The target is a four-helix bundle copper-binding protein from Algoriphagus: MNDIIQLKSNLIDSCAKAMEDCMKCAESCQKILGMESCVKVCGRCIDACKDCIYAFETGAENRGELLVRCKEACEACVEVCGSQQHDHCQKCAESCRICLEECENMML

The starting binder is a nanobody (VHH): QVQLQESGGGLVQAGGSLRLSCAVSGITLDSYILYWYRQAPGKQRELVAIIIFGIITIYADSAKGRFTISRDNTKNTVYLQMDNLKPEDTAVYYCNARRNGQQYWGQGTQVTVSS

A model of the two together, with the target as the first chain:
């Protein structure tokens, strides 16, 4: 059984890592024709993780809703970026998969 | 080891500006989530701003449009630029650095905004 403090800590850390890798991925994908879907899902993931960090750091009443949005954004990133062979897409997908797992852990 | 030291607080008239500094040693800012918090007398500590890995900024509603968090990697320092200050901004301001569940706090710097 995980400590609630540790679960929150893991969620925040994984959201931050997902944001970092999504930013790098989106920046690289903007320079490549045909990668607009990756740019879109990375942007969505950055925004959702940002809101999730804020919500859990402040104890916002809607943090459950924002957690679901974050989970869904990470799922989309795993699917879209995970299907691409570029290193930055694979790294982004991996970070989002970890973040997705931490979102699920928090929902348990 | 890791140390955070705030400076730049003081007394300022309403409508004025201050820039707080958080000098950091023992870590590189690129790997940490940096926070500014504040605590007014008799109130709970509240979040003001976050900068994630030196790039992504998040602001509390009370700070949006008036405060700007930034960093200078050559000085290993995080800043909080506070503009259009109000008496309600009077508080002790703290910086905090976090990575992998590990947190480090500064000792705080007093900001007093007079009407």

Residues are numbered sequentially along each chain, not by an antibody scheme. The site lies on the target's helices. Hydrophobic CDR2 residues cover target A16, M19, E20, M23, K50 and Y54, while CDR1 reaches target A16 and E57, and CDR3 makes polar contacts with target S9 and D13. All structures and binding outcomes here are computed, not measured.

The first design, I52->E/Y59->W, has much weaker predicted binding than the starting nanobody. Binder I52 in CDR2 originally rests against target A16 and M19, whereas binder Y59 only grazes target Y54. The mutant cannot be placed reliably on the target. Burying a carboxylate against nonpolar side chains is a plausible cause, although the two mutations are not separated.

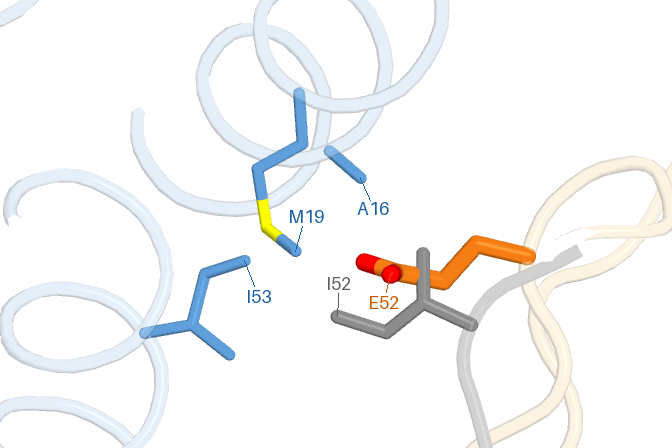
Binder I52->E beside target A16, M19 and I53, with the old side chain gray, the new one orange and target residues blue. Throughout, dashed lines are the polar contacts of just the one model drawn; the text counts only contacts that most of the models share.

Y35->H/Y59->W, also made from the starting sequence, is computed to be unfavorable. In CDR1, histidine keeps the hydrogen bond to target E57 but loses the tyrosine's packing against it, and binder W59 remains peripheral. Binder I56 also loses contact with target K50, and binder R98 loosens on target S9. Either mutation could be responsible.

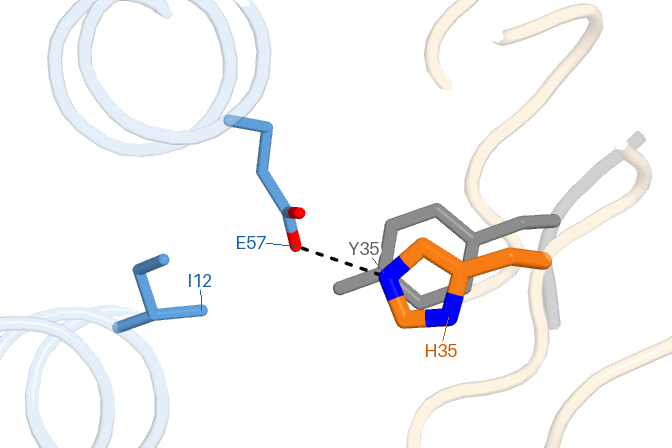
Binder Y35->H with target I12 and E57.

With F53->P/I56->L, computed binding goes down sharply. In the starting CDR2, F53 lies against target A16 and E20, and I56 spans target M19, M23 and K50. The double mutant has no dependable binding geometry, so its contacts cannot explain the loss.

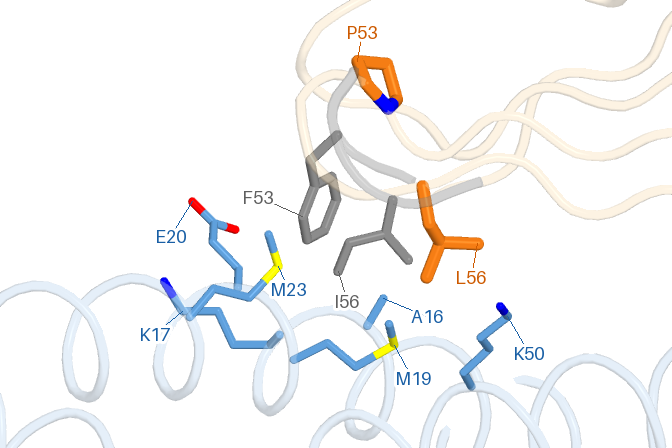
Binder F53->P/I56->L with target A16, M19, E20, M23 and K50.

F53->P alone is predicted to be beneficial and gives the new working design. Proline keeps contact with target E20 while giving up the packing on A16, and binder I58 gains contact with target I53. Its constrained backbone may settle CDR2 into a better fit. The preceding loss therefore cannot be assigned to proline alone.

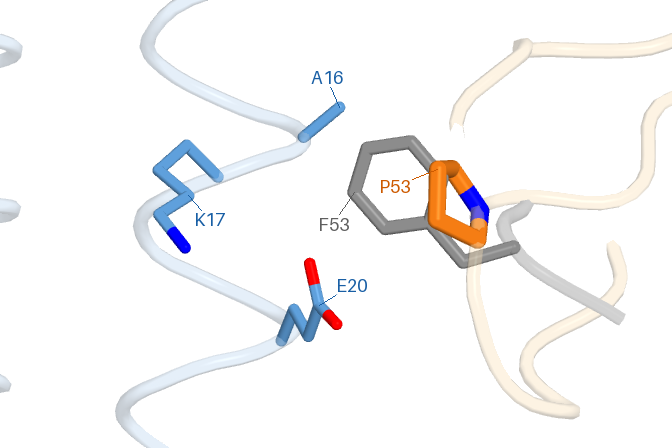
Binder F53->P with target A16, K17 and E20.

On this background, R98->S makes the modelled interaction much weaker. The CDR3 arginine hydrogen-bonds to target S9, lies against S9 and I12, and forms salt bridges with D13 and E57. Serine is short and uncharged, probably unable to reach either carboxylate, and no reliable complex emerges.

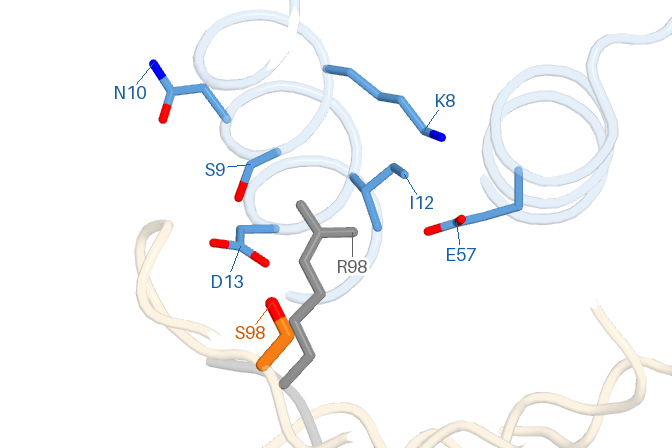
Binder R98->S with target S9, I12, D13 and E57.

Predicted binding is weaker with G101->Y. The CDR3 glycine makes a backbone hydrogen bond to target D13; tyrosine instead hydrogen-bonds to target Q6 and N10 and leans on Q6 and S9. These additions apparently do not repay the lost backbone interaction or the cost of accommodating a ring.

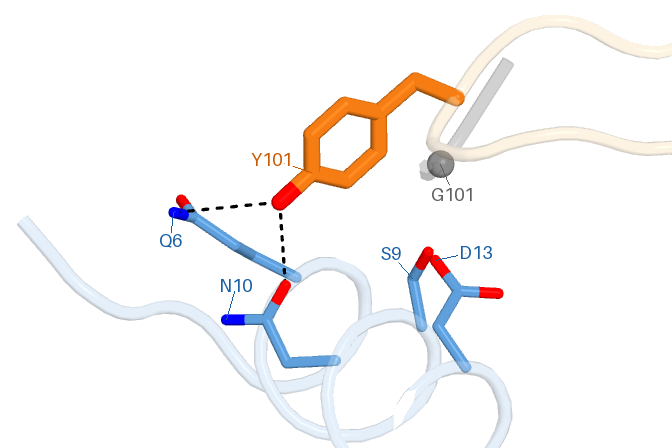
Binder G101->Y with target Q6, S9, N10 and D13.

R98->K is computed to be favorable and is carried forward. Lysine retains the salt bridge to target E57, gives up the arginine's other contacts and sits near the like-charged target K8. Elsewhere, binder I50 gains target E57 and binder I55 gains target M19 and E20, while binder I33, I56 and T57 lose contacts. Together with the serine result, this suggests that a positive charge reaching target E57 matters, though the contacts do not clearly explain lysine's advantage.

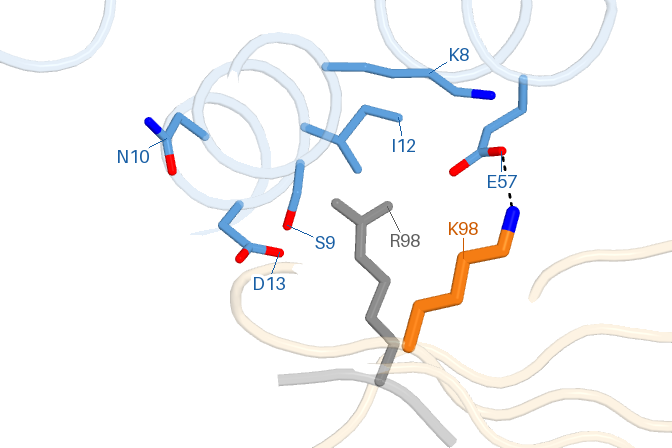
Binder R98->K with target K8, S9, D13 and E57.

G101->L is predicted to be strongly deleterious. In the working design, the glycine backbone now hydrogen-bonds to target S9, and leucine exchanges this for packing on target Q6. Binder K98 no longer sits close to target K8, but any relief is insufficient. As with tyrosine, a large side chain may disturb the approach of the CDR3 backbone.

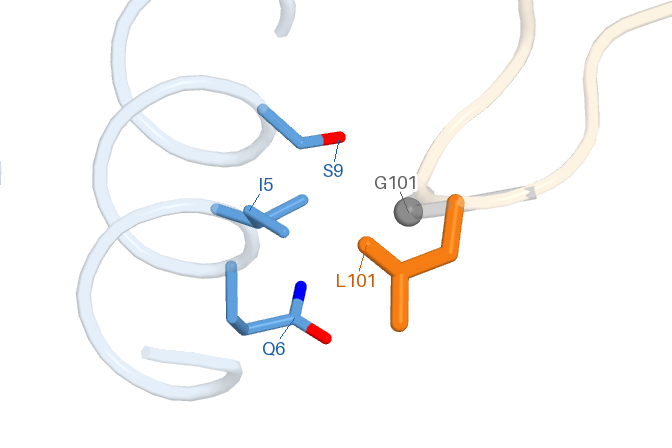
Binder G101->L with target I5, Q6 and S9.

Computed binding falls steeply with I58->V. This CDR2 isoleucine touches target K50, I53 and Y54, whereas valine, one carbon smaller, no longer reaches target I53. Neighboring binder contacts also rearrange. The size of the loss suggests that this patch needs to be filled closely.

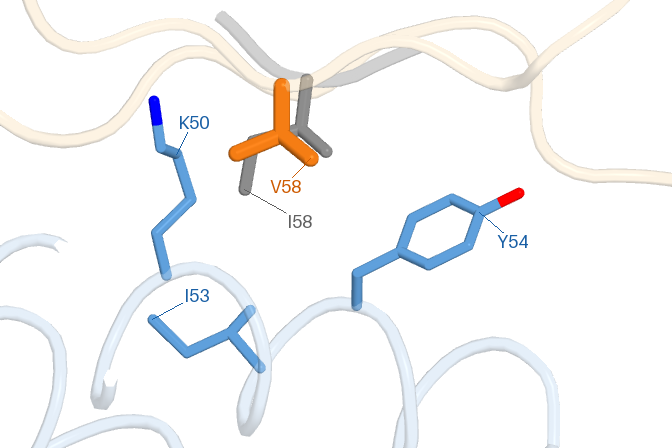
Binder I58->V with target K50, I53 and Y54.

The modelled interaction gets stronger with I56->L, which joins the working design. Leucine keeps target M19 and trades K50 for M23, so its different branching may better suit the flexible methionines. Binder I33 gains target I12 and A16, and binder I52 gains target M19, as binder I50 and I55 lose their recently acquired contacts. Leucine and binder P53 were strongly unfavorable together when position 98 was arginine, which points to a dependence on sequence background.

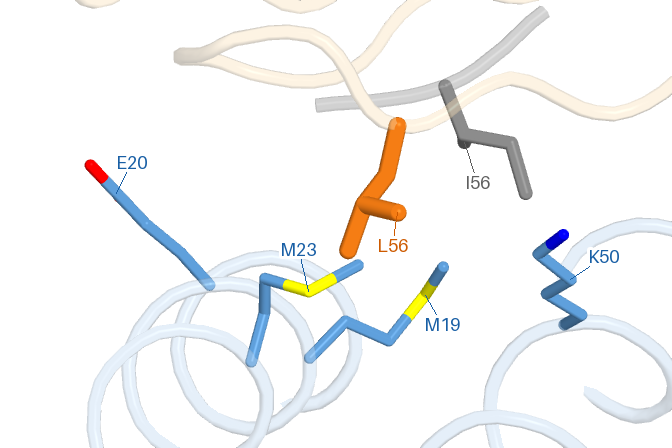
Binder I56->L with target M19, E20, M23 and K50.

P53->R weakens predicted binding. The proline by now only brushes target A16 and E20, while arginine lies along E20 and forms a salt bridge with it. A surface ion pair competes with water and may be worth less than the loop shape that proline supports.

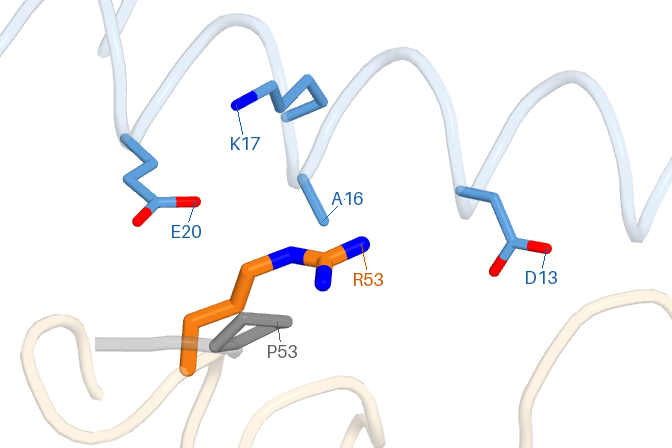
Binder P53->R with target D13, A16, K17 and E20.

The Y59->F design is computed to be highly unfavorable. Both rings make only marginal contact with target Y54, so direct contacts do not explain the result. Binder I58 loses target I53 and framework L47 loses target T58, while binder I50 and I55 gain contacts. The tyrosine hydroxyl may help position CDR2 indirectly.

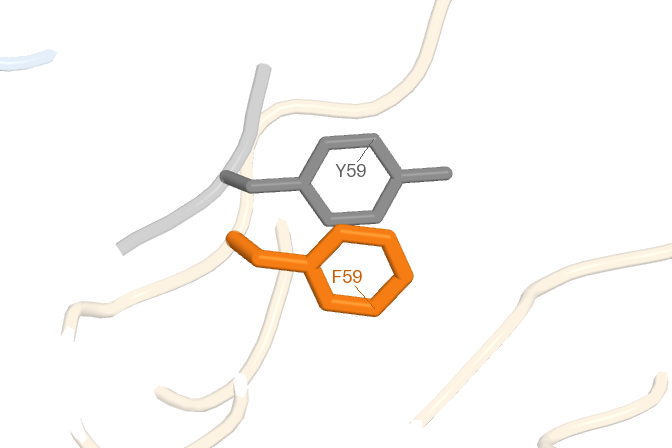
Binder Y59->F, with no target residue close enough to be drawn.

With L56->Y, computed binding goes down. Tyrosine preserves the contacts with target M19 and M23 and extends to I46 and K50. Although it touches more of the target, a rigid ring with a polar tip may fit this surface less well than leucine.

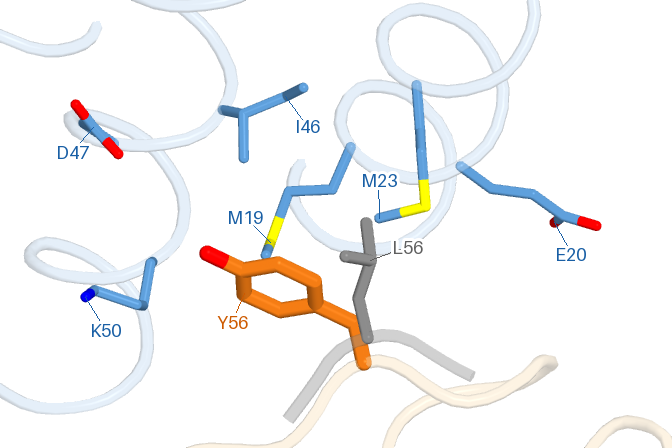
Binder L56->Y with target M19, M23, I46 and K50.

I52->V/G101->V strengthens predicted binding, and both mutations are kept. Binder V52 holds the same target residues as isoleucine, A16 and M19. Binder V101 replaces the backbone hydrogen bond to target S9 with packing on Q6, as leucine did, but now binder N100 gains a hydrogen bond to target Q6 and a backbone one to S9. This may compensate within CDR3, although neither valine can be credited separately.

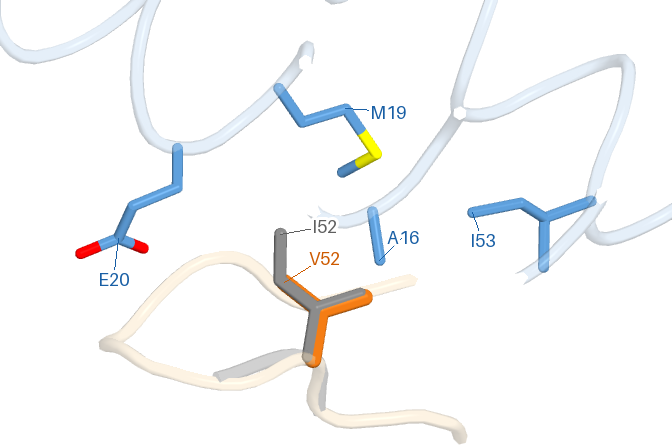
Binder I52->V with target A16, M19, E20 and I53.

Q102->A is predicted to be neutral, and the working design retains glutamine. Neither side chain at this CDR3 position makes a persistent contact with the target, consistent with the lack of effect.

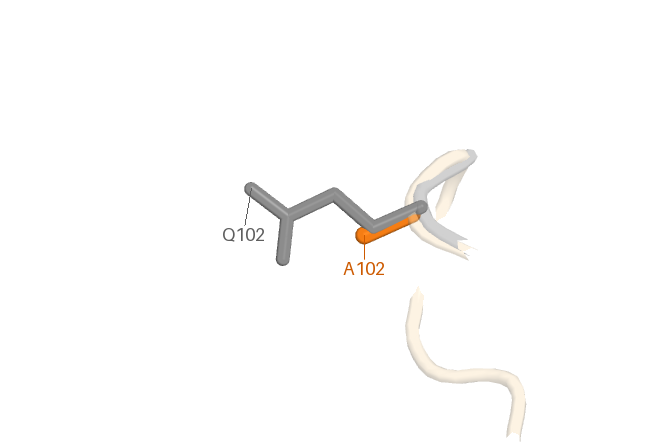
Binder Q102->A, with no target residue near enough to be shown.

The modelled interaction gets weaker with G54->Y. The CDR2 glycine has no lasting target contact, whereas tyrosine lies across target E20, M23 and K24 and hydrogen-bonds to E27. Binder I55 meanwhile loses target M23. The ring may displace its neighbor, or the turn may need glycine's backbone freedom.

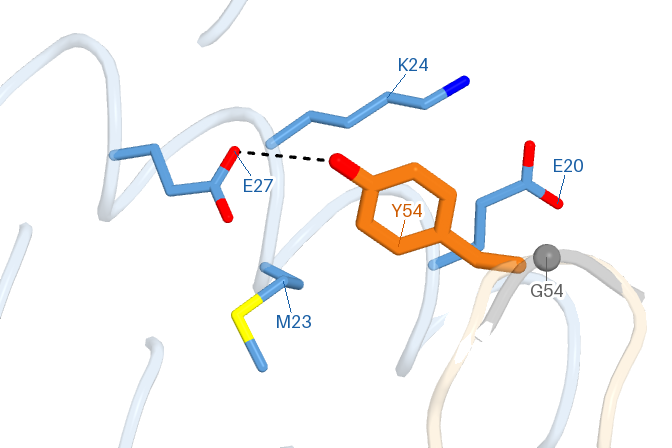
Binder G54->Y with target E20, M23, K24 and E27.

Predicted binding is far weaker with I58->Q. Isoleucine sits against target K50, I53 and Y54, and the glutamine design finds no well-defined placement. A polar amide probably suits this largely nonpolar patch poorly; with the valine result, this implies that both size and hydrophobicity matter.

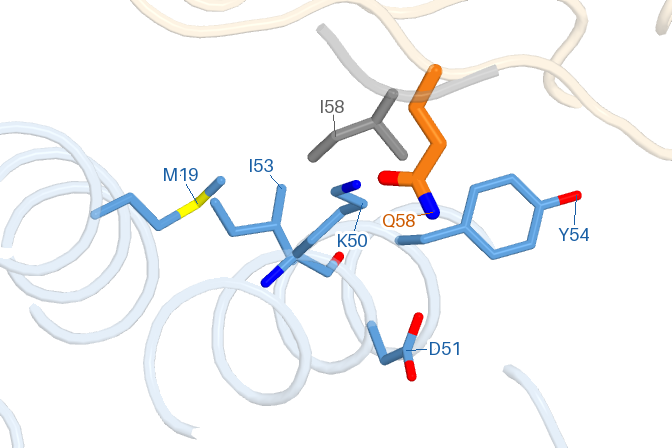
Binder I58->Q with target K50, I53 and Y54.

The best design overall carries I52->V/F53->P/I56->L/R98->K/G101->V, with a confidently modelled interface and much stronger predicted binding than the starting nanobody.

Its sequence is: QVQLQESGGGLVQAGGSLRLSCAVSGITLDSYILYWYRQAPGKQRELVAIIVPGILTIYADSAKGRFTISRDNTKNTVYLQMDNLKPEDTAVYYCNAKRNVQQYWGQGTQVTVSS

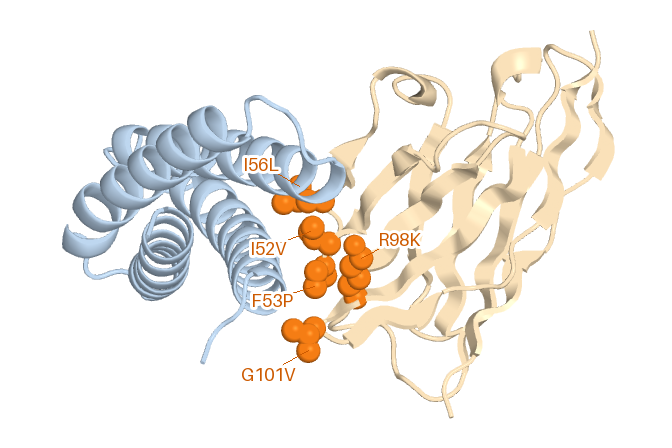
The final complex, with the target pale blue, the binder pale orange and side chains that differ from the start as orange spheres.

For this target, the predictions favor a closely fitted aliphatic surface on CDR2. Binder I58 covers target K50, I53 and Y54, while binder V52, I55 and L56 together cover target A16, M19 and M23. Binder P53, G54 and Y59 are preferred despite little direct contact, perhaps because they shape the loop. Around this core, binder I33 meets target I12 and A16, and framework L47 meets target Y54 and T58.

At the polar edge, the predictions favor a long, positively charged side chain at binder position 98, preferably lysine, which shares target E57 with binder Y35. Binder N100 supplies hydrogen bonds to target Q6, S9 and D13, and binder V101 is supported only in combination with V52. The changes to avoid in the binder are a shorter or polar residue at 58, serine at 98, leucine or tyrosine at 101, added bulk at 53, 54 or 56, loss of the hydroxyl at 59, and probably a charge at 52. Extra contacts from a larger side chain do not by themselves improve predicted binding.